Antibody variants against a Tetrasphaera DUF2505 protein

A histidine on a surface loop, touched by both antibody chains, marks the binding site on this DUF2505 domain-containing protein from Tetrasphaera. The binder is an antibody Fv. All structures and changes in binding described here come from computation, not measurement.

Target sequence: MRITESADLAGTPDEVFALRATEAFQDEKCLRTSPREHTVAVDEQGERTILRTTRAMPTHNLPDAARSMVGDELILDEVQDWGPPAADGSRRAQVTIKVHGAPISLAGTLKVYPTADGSHQALEADLKAKVPFIGGKIEKAAAPAISHGFDLEAEIINDWLAAGR

Starting design: VH: QVQLVQSGAEVKKPGASVKVSCKAFGYTFTDHTIHWVRQAPGQGLEWVGWIIIGDGDTNYAQKFQGRVTMTRDTSISTAYMELSRLRSDDTAVYYCARSYLLSSFSDIWGQGTMVTVSS VL: DIQMTQSPSSVSASVGDRVTIACRASESIRVNVNWYQQRPGKAPQLLIYAASFLQSGVPSRFSGSGSGTDFTLTINSLQPEDFATYYCQQSYDEPLTFGGGTKLEIK

Folding the sequences together gives this model.
Amino acid sequence: MRITESADLAGTPDEVFALRATEAFQDEKCLRTSPREHTVAVDEQGERTILRTTRAMPTHNLPDAARSMVGDELILDEVQDWGPPAADGSRRAQVTIKVHGAPISLAGTLKVYPTADGSHQALEADLKAKVPFIGGKIEKAAAPAISHGFDLEAEIINDWLAAGR
Amino acid sequence: QVQLVQSGAEVKKPGASVKVSCKAFGYTFTDHTIHWVRQAPGQGLEWVGWIIIGDGDTNYAQKFQGRVTMTRDTSISTAYMELSRLRSDDTAVYYCARSYLLSSFSDIWGQGTMVTVSS
Amino acid sequence: DIQMTQSPSSVSASVGDRVTIACRASESIRVNVNWYQQRPGKAPQLLIYAASFLQSGVPSRFSGSGSGTDFTLTINSLQPEDFATYYCQQSYDEPLTFGGGTKLEIK
């Protein structure tokens, strides 16, 4: 299932990246979803910056099809692999989200483009549930959660920009 | 404007059923979960269950299992809670409340529907 | 089921006071606590989620803290519109459960 989302951000691509690529930011991103446990890591490798989060989420927030597959705990691994600034000032990441113990994943690109008043962020990704006969139903049920996660991350970025962080 | 508007007050006899409606405005109804929460007169809040609007999946508190049915009609952006075999201790205000999938908090609440069960 | 115990059950305070309301979980729930305000005759409204994050539009005089089993809601500089009942709610496990409520009365 194809997922596309966009949001306007109140800072330049560089300002947005400087906030996002911190353990403090990634920690707040996780905590706002009320995980039972989480970890964050920021790993700089040359011109690449790799943002990793793991969240153990309560299962009472899951559709039945996904809940029966994951059991007592949903464990989500998210990776954002950010490249250096492009010539036009934009920044891009390869994004993956994987569910432990279930064939449910998201893969795509997150792009931040400069605008006159800050930047524009766009997600283009594929959500896949490799489950015979019901994979499409699982994808449709999970897609709003992915969209909400994107909107929340954008909201946190704008909150931090407004606070001068 | 984002809001939830519930059906009017109901008076029922023991053993009857009641069906409360909750109509959503100002947001994409199918992207959210609706929780039902009740409050007996002078008492605290009690969770009844939830429905995931997108696929219709439900989960009910064990206390209500077998007596409650939660449904939705996405064509008119409306959720329903039906409670059967009513008894006097089901007298309460019943609220619907919106949450996001993977979020455990309810950010928009309906105005409440008073259900009175009396002989 | 996870039991949420609120204290005090009621409190009387003056405009401008600082009020603190406590909530204790029967087992560790990390930061999985939400706080709701219910004004008389009205539906509950979300104040705080994930123990400490203010919902959009909530005045900054409200704050939440805690983790594990012990949580607090604090109202700095109490206003007349803060006369209400306050509920904590755990979101760690089903069934979702609320505290018994704390009724705040303005002197």

Numbering is sequential along each chain and follows no antibody scheme. Binder residues are labelled VH or VL, and all others belong to the target. Each round is compared with the baseline, the best design so far.

Q: VL Ala50, in CDR-L2, grazes target Leu31 and Ser34. What consequence does VL A50Y have for binding?

A: Predicted binding becomes much weaker, so alanine stays. The variant cannot be placed reliably on the target. A plausible reason is that the tyrosine ring needs more room than this spot offers.

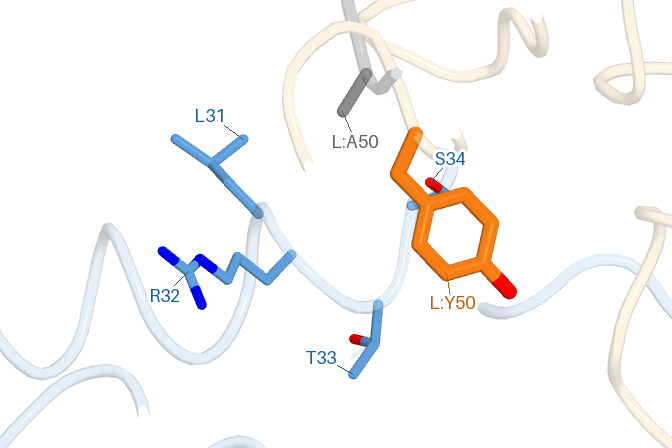
VL A50Y, with the old side chain in gray, the new one in orange, and target Leu31, Arg32, Thr33 and Ser34 in blue. Each close-up shows one of several predicted models, with close polar atoms joined by dashes; the text counts only contacts that most of the models share.

Q: VH Phe105, in CDR-H3, has no lasting contact with the target. Does VH F105R undermine what the baseline already does well?

A: No, it is predicted to build on it, and the replacement is kept. The arginine just reaches target Arg32, while VH His32 now meets target His148 and VH Leu101 meets Pro144. VL Arg30 stops packing against Glu37. The benefit may come from a resettling of the VH loops.

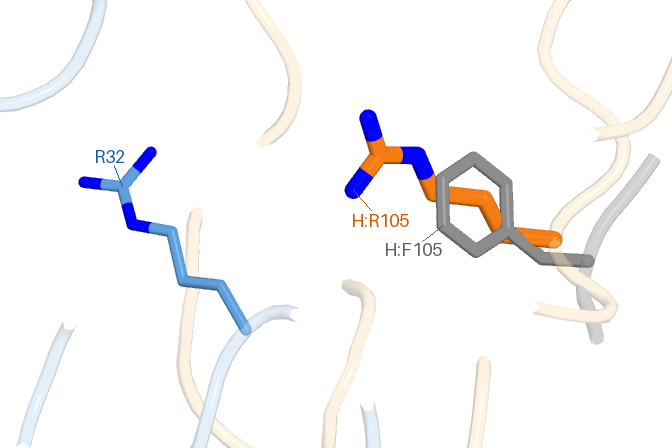
VH F105R beside target Arg32.

Q: VL Glu94, in CDR-L3, rests against target His60. Would VL E94L tighten or loosen the grip on the target?

A: Tighten it, by prediction, and leucine joins the baseline. It lies against the same histidine, which suggests that a nonpolar surface suits this ring better than a carboxylate that is costly to shield from water.

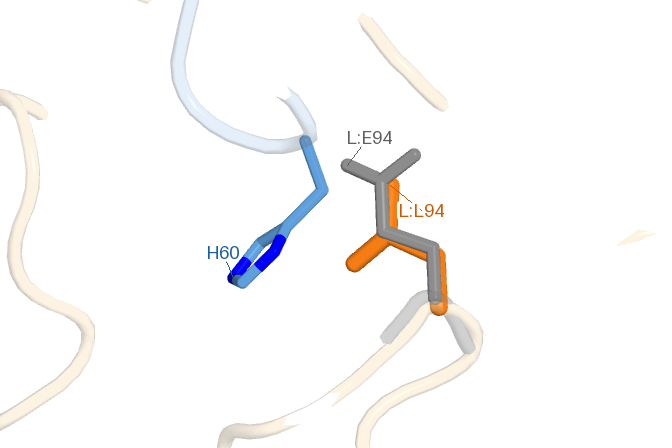
VL E94L beside target His60.

Q: VL Arg30, in CDR-L1, lies along target Arg36 and hydrogen-bonds to His38 and the backbone of Pro35 and Arg36. Does VL R30W favour binding or disfavour it?

A: It strongly disfavours it in the prediction, so arginine stays. No dependable bound arrangement emerges. The rigid indole probably cannot reproduce the spread of hydrogen bonds that arginine donates.

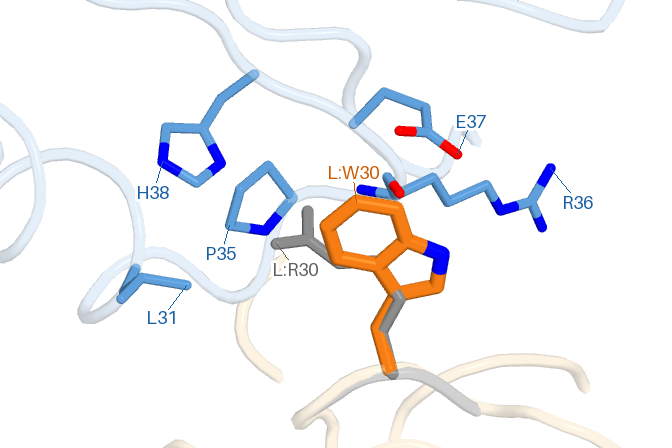
VL R30W laid onto the earlier design's pose, near target Pro35, Arg36, Glu37 and His38.

Q: VH Asp31, in CDR-H1, sits against target Pro144. What consequence does VH D31A have for binding?

A: Computed binding becomes much weaker, and aspartate is retained. Alanine still touches Pro144, so the contacts do not explain the loss.

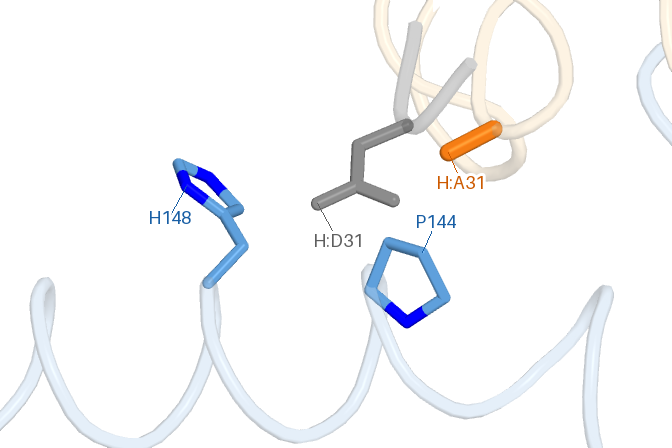
VH D31A near target Pro144 and His148.

Q: VL Val31, in CDR-L1, touches target Leu31. Does VL V31W undermine the baseline's strengths?

A: Yes, it is predicted to undermine them, and it is dropped. Tryptophan still meets Leu31, but VL Arg30 trades its hydrogen bonds to Pro35 and His38 for a salt bridge with Glu37, and VL Asn32 loses its packing against Ser34. The large ring seems to displace its neighbours.

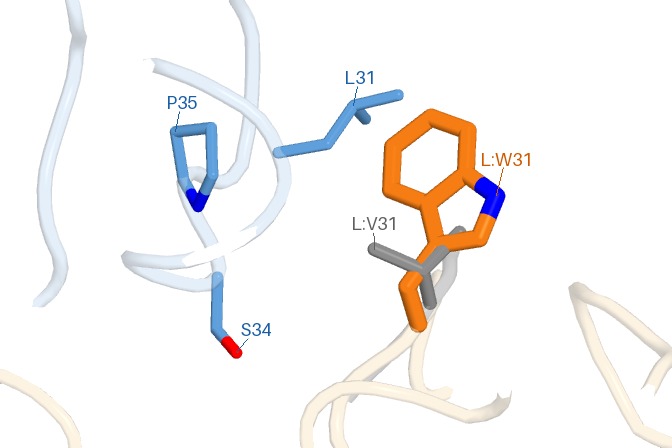
VL V31W near target Leu31, Ser34 and Pro35.

Q: VH Ser103, in CDR-H3, makes no consistent target contact in the baseline. Would VH S103L tighten or loosen the grip?

A: It is expected to tighten it, and leucine is carried forward. The new side chain settles against target Thr33. VH Trp50 gains a hydrogen bond to the His60 backbone and contact with Asn61, and VH Arg105 bonds to the Arg32 backbone, although VL Arg30 lets go of Pro35. Leucine probably fills space that serine leaves empty.

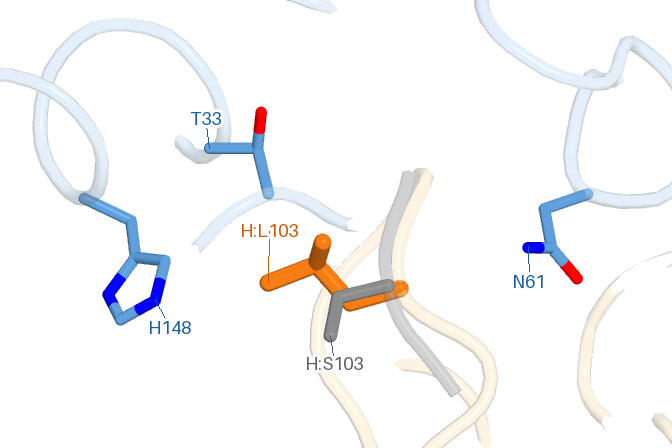
VH S103L among target Thr33, Asn61 and His148.

Q: Framework residue VL Tyr49 touches and hydrogen-bonds to target Arg32. In CDR-L3, VL Asp93 forms a salt bridge with Arg36, and VL Leu94 rests on His60. Do VL Y49F, D93E and L94I together favour binding or disfavour it?

A: They disfavour predicted binding by a wide margin, and none is kept. VL Phe49 and VL Ile94 preserve the packing, but the Arg32 hydrogen bond disappears, and VL Glu93 only brushes His60, with no salt bridge. VH Trp50 also loses its His60 bond. The missing polar contacts are a likely cause, though no single replacement can be blamed.

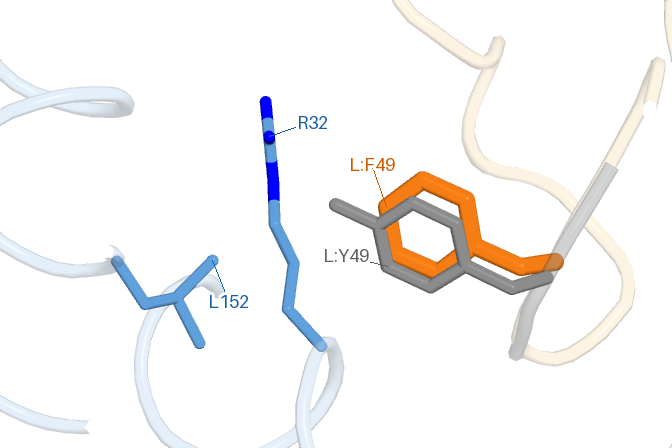
VL Y49F near target Arg32 and Leu152.

Q: VH Asp57, in CDR-H2, touches target Pro63 and hydrogen-bonds to the backbone of Asp64, close to that residue's own negative charge. What consequence does VH D57K have for binding?

A: Modelled binding becomes weaker, so aspartate stays. Lysine meets Asp64 and forms a salt bridge, but the backbone bond and Pro63 contact go, as does the bond from VH Trp50 to His60. The charge pairing apparently fails to repay those losses.

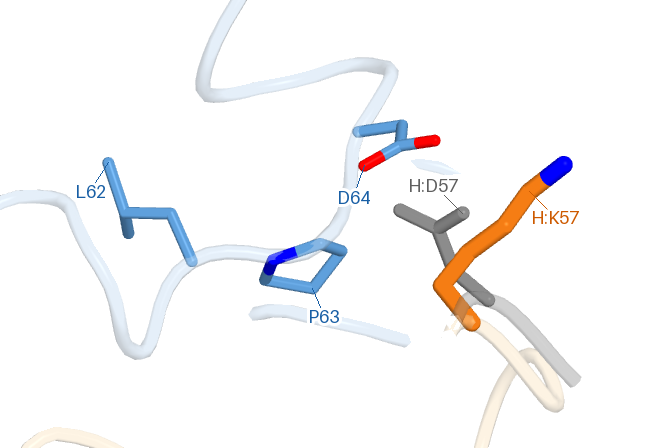
VH D57K beside target Leu62, Pro63 and Asp64.

Q: VH Asp31 still lies against target Pro144. Does VH D31M undermine what the baseline does well?

A: Yes, severely in the prediction, and it is rejected. Methionine keeps the Pro144 contact, while VH Trp50 loses its contacts with His60 and Asn61, and VH Asp55 slips off Pro63. Since alanine also fares badly, aspartate's charge or polarity may matter here.

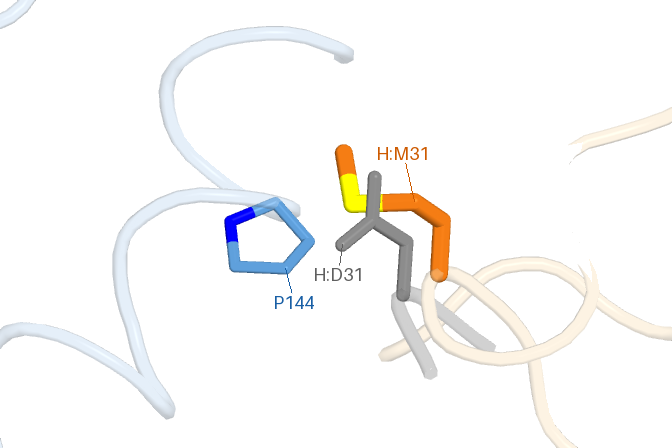
VH D31M beside target Pro144.

Q: VL Asn32, in CDR-L1, sits against target Ser34. Would VL N32E tighten or loosen the grip?

A: Likely neither, by prediction, and the baseline stands. Glutamate keeps the Ser34 contact and forms a salt bridge with Arg36, but VL Asp93 loses its own bridge to that arginine. VH Trp50 and VH Ser104 lose their hydrogen bonds to His60. Gains and losses appear to cancel.

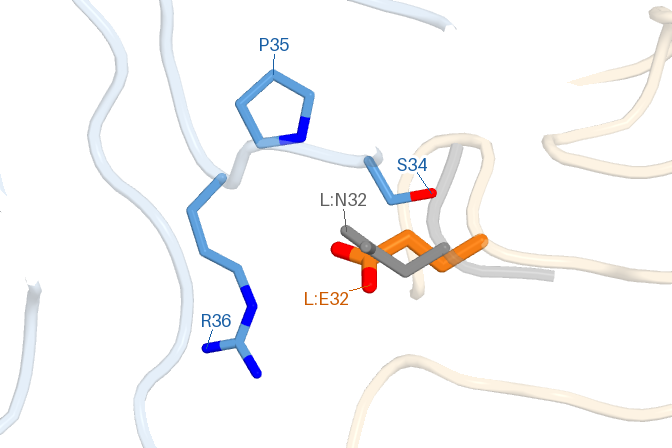
VL N32E near target Ser34, Pro35 and Arg36.

Q: VH Leu103 touches target Thr33, VL Phe53 in CDR-L2 covers Glu28, Leu31 and Arg32, and VL Leu96 in CDR-L3 skims His60. Do VH L103M, VL F53P and VL L96T together favour binding or disfavour it?

A: They are computed to disfavour it, and all are discarded. VH Met103 reaches both Thr33 and His148, but VL Pro53 meets only Arg32, and VL Thr96 has no persistent contact. VH Trp50 gains a bond to Asn61, while VH Leu102 leaves Leu74. Losing the aromatic cover on the target helix may contribute, but the effects cannot be separated.

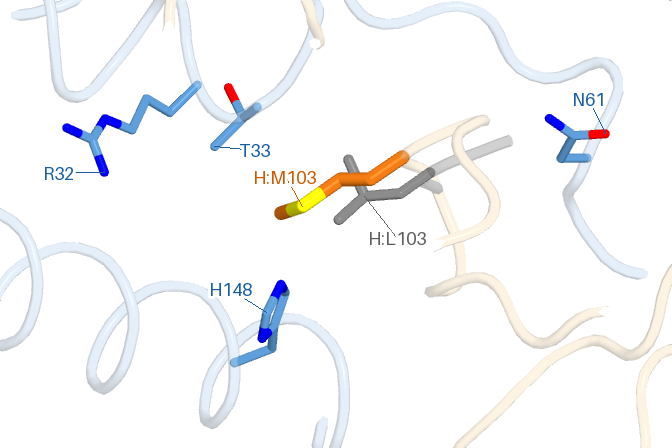
VH L103M among target Arg32, Thr33, Asn61 and His148.

Q: VL Ser91, in CDR-L3, lightly touches target Ser34, Pro58 and His60. What consequence does VL S91F have for binding?

A: Predicted binding becomes far weaker, so serine stays. Phenylalanine presses on Ser34 and VH Leu103 gains His148, while VH Trp50 and VH Ser104 lose their His60 bonds. VL N32E loses those bonds at no net cost, so crowding by the ring may be the larger problem.

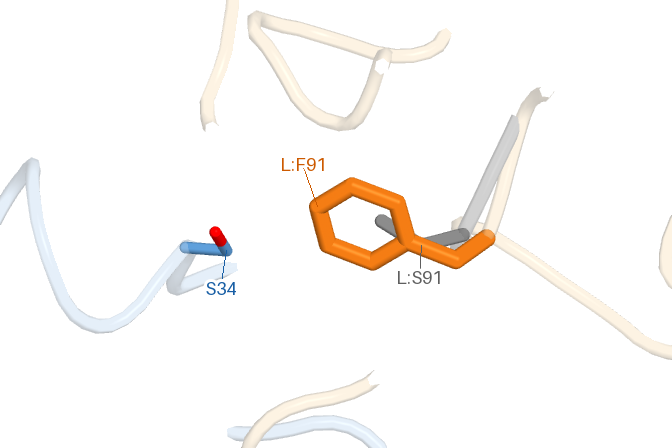
VL S91F beside target Ser34.

Q: VH Leu101, in CDR-H3, grazes target Asn61, Ala141 and Ala145. VL Val31 rests on Leu31, and VL Asn32 on Ser34. Do VH L101V, VL V31I and VL N32S together undermine the baseline's strengths?

A: No, they are predicted to build on them, and all are kept. VH Val101 and VL Ile31 have the same partners as before, VL Ser32 touches Ser34 more lightly, and VL Arg30 regains its bond to the Pro35 backbone. Small changes in size may ease the fit, though no one replacement can take the credit.

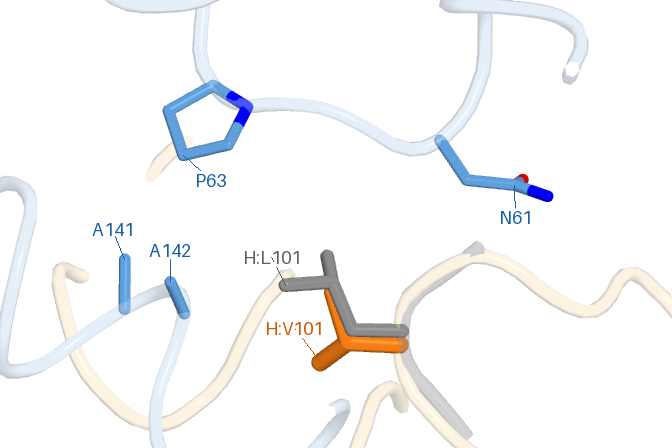
VH L101V near target Asn61, Pro63, Ala141 and Ala142.

The best design overall carries VH L101V, S103L and F105R with VL V31I, N32S and E94L, and is predicted to bind far better than the start.

Final design: VH: QVQLVQSGAEVKKPGASVKVSCKAFGYTFTDHTIHWVRQAPGQGLEWVGWIIIGDGDTNYAQKFQGRVTMTRDTSISTAYMELSRLRSDDTAVYYCARSYVLLSRSDIWGQGTMVTVSS VL: DIQMTQSPSSVSASVGDRVTIACRASESIRISVNWYQQRPGKAPQLLIYAASFLQSGVPSRFSGSGSGTDFTLTINSLQPEDFATYYCQQSYDLPLTFGGGTKLEIK

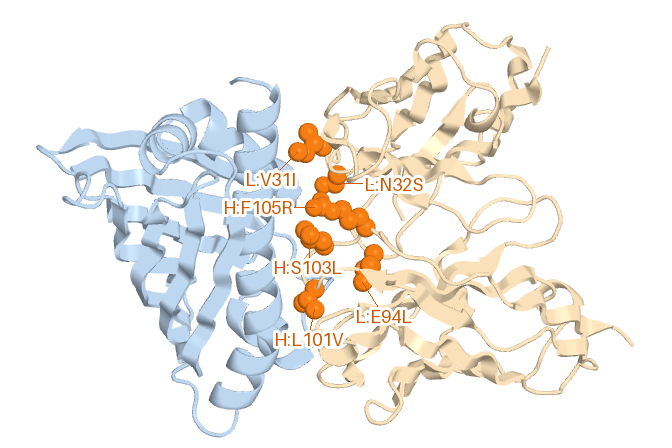
The final complex, with the target pale blue, the binder pale orange, and side chains that differ from the start as orange spheres.

The predictions favour a binder that surrounds the target loop from His60 to Asp64. VH Trp50, VH Ser104 and VH Asp57 supply hydrogen bonds there, while VH Ile52, VH Leu102 and VL Leu94 supply nonpolar surface. Along the helix from Glu28 to Thr33, the favoured design has aliphatic side chains at VH 103 and VL 31, aromatic ones at VL 49 and VL 53, and arginine at VH 105. The predictions also favour keeping VL Arg30 as a hydrogen-bond donor near Pro35 and His38, and VH Asp31 beside Pro144.

They disfavour large rings at VL 30, 31, 50 and 91, nonpolar side chains at VH 31, and trading the backbone hydrogen bond of VH Asp57 for a lysine salt bridge.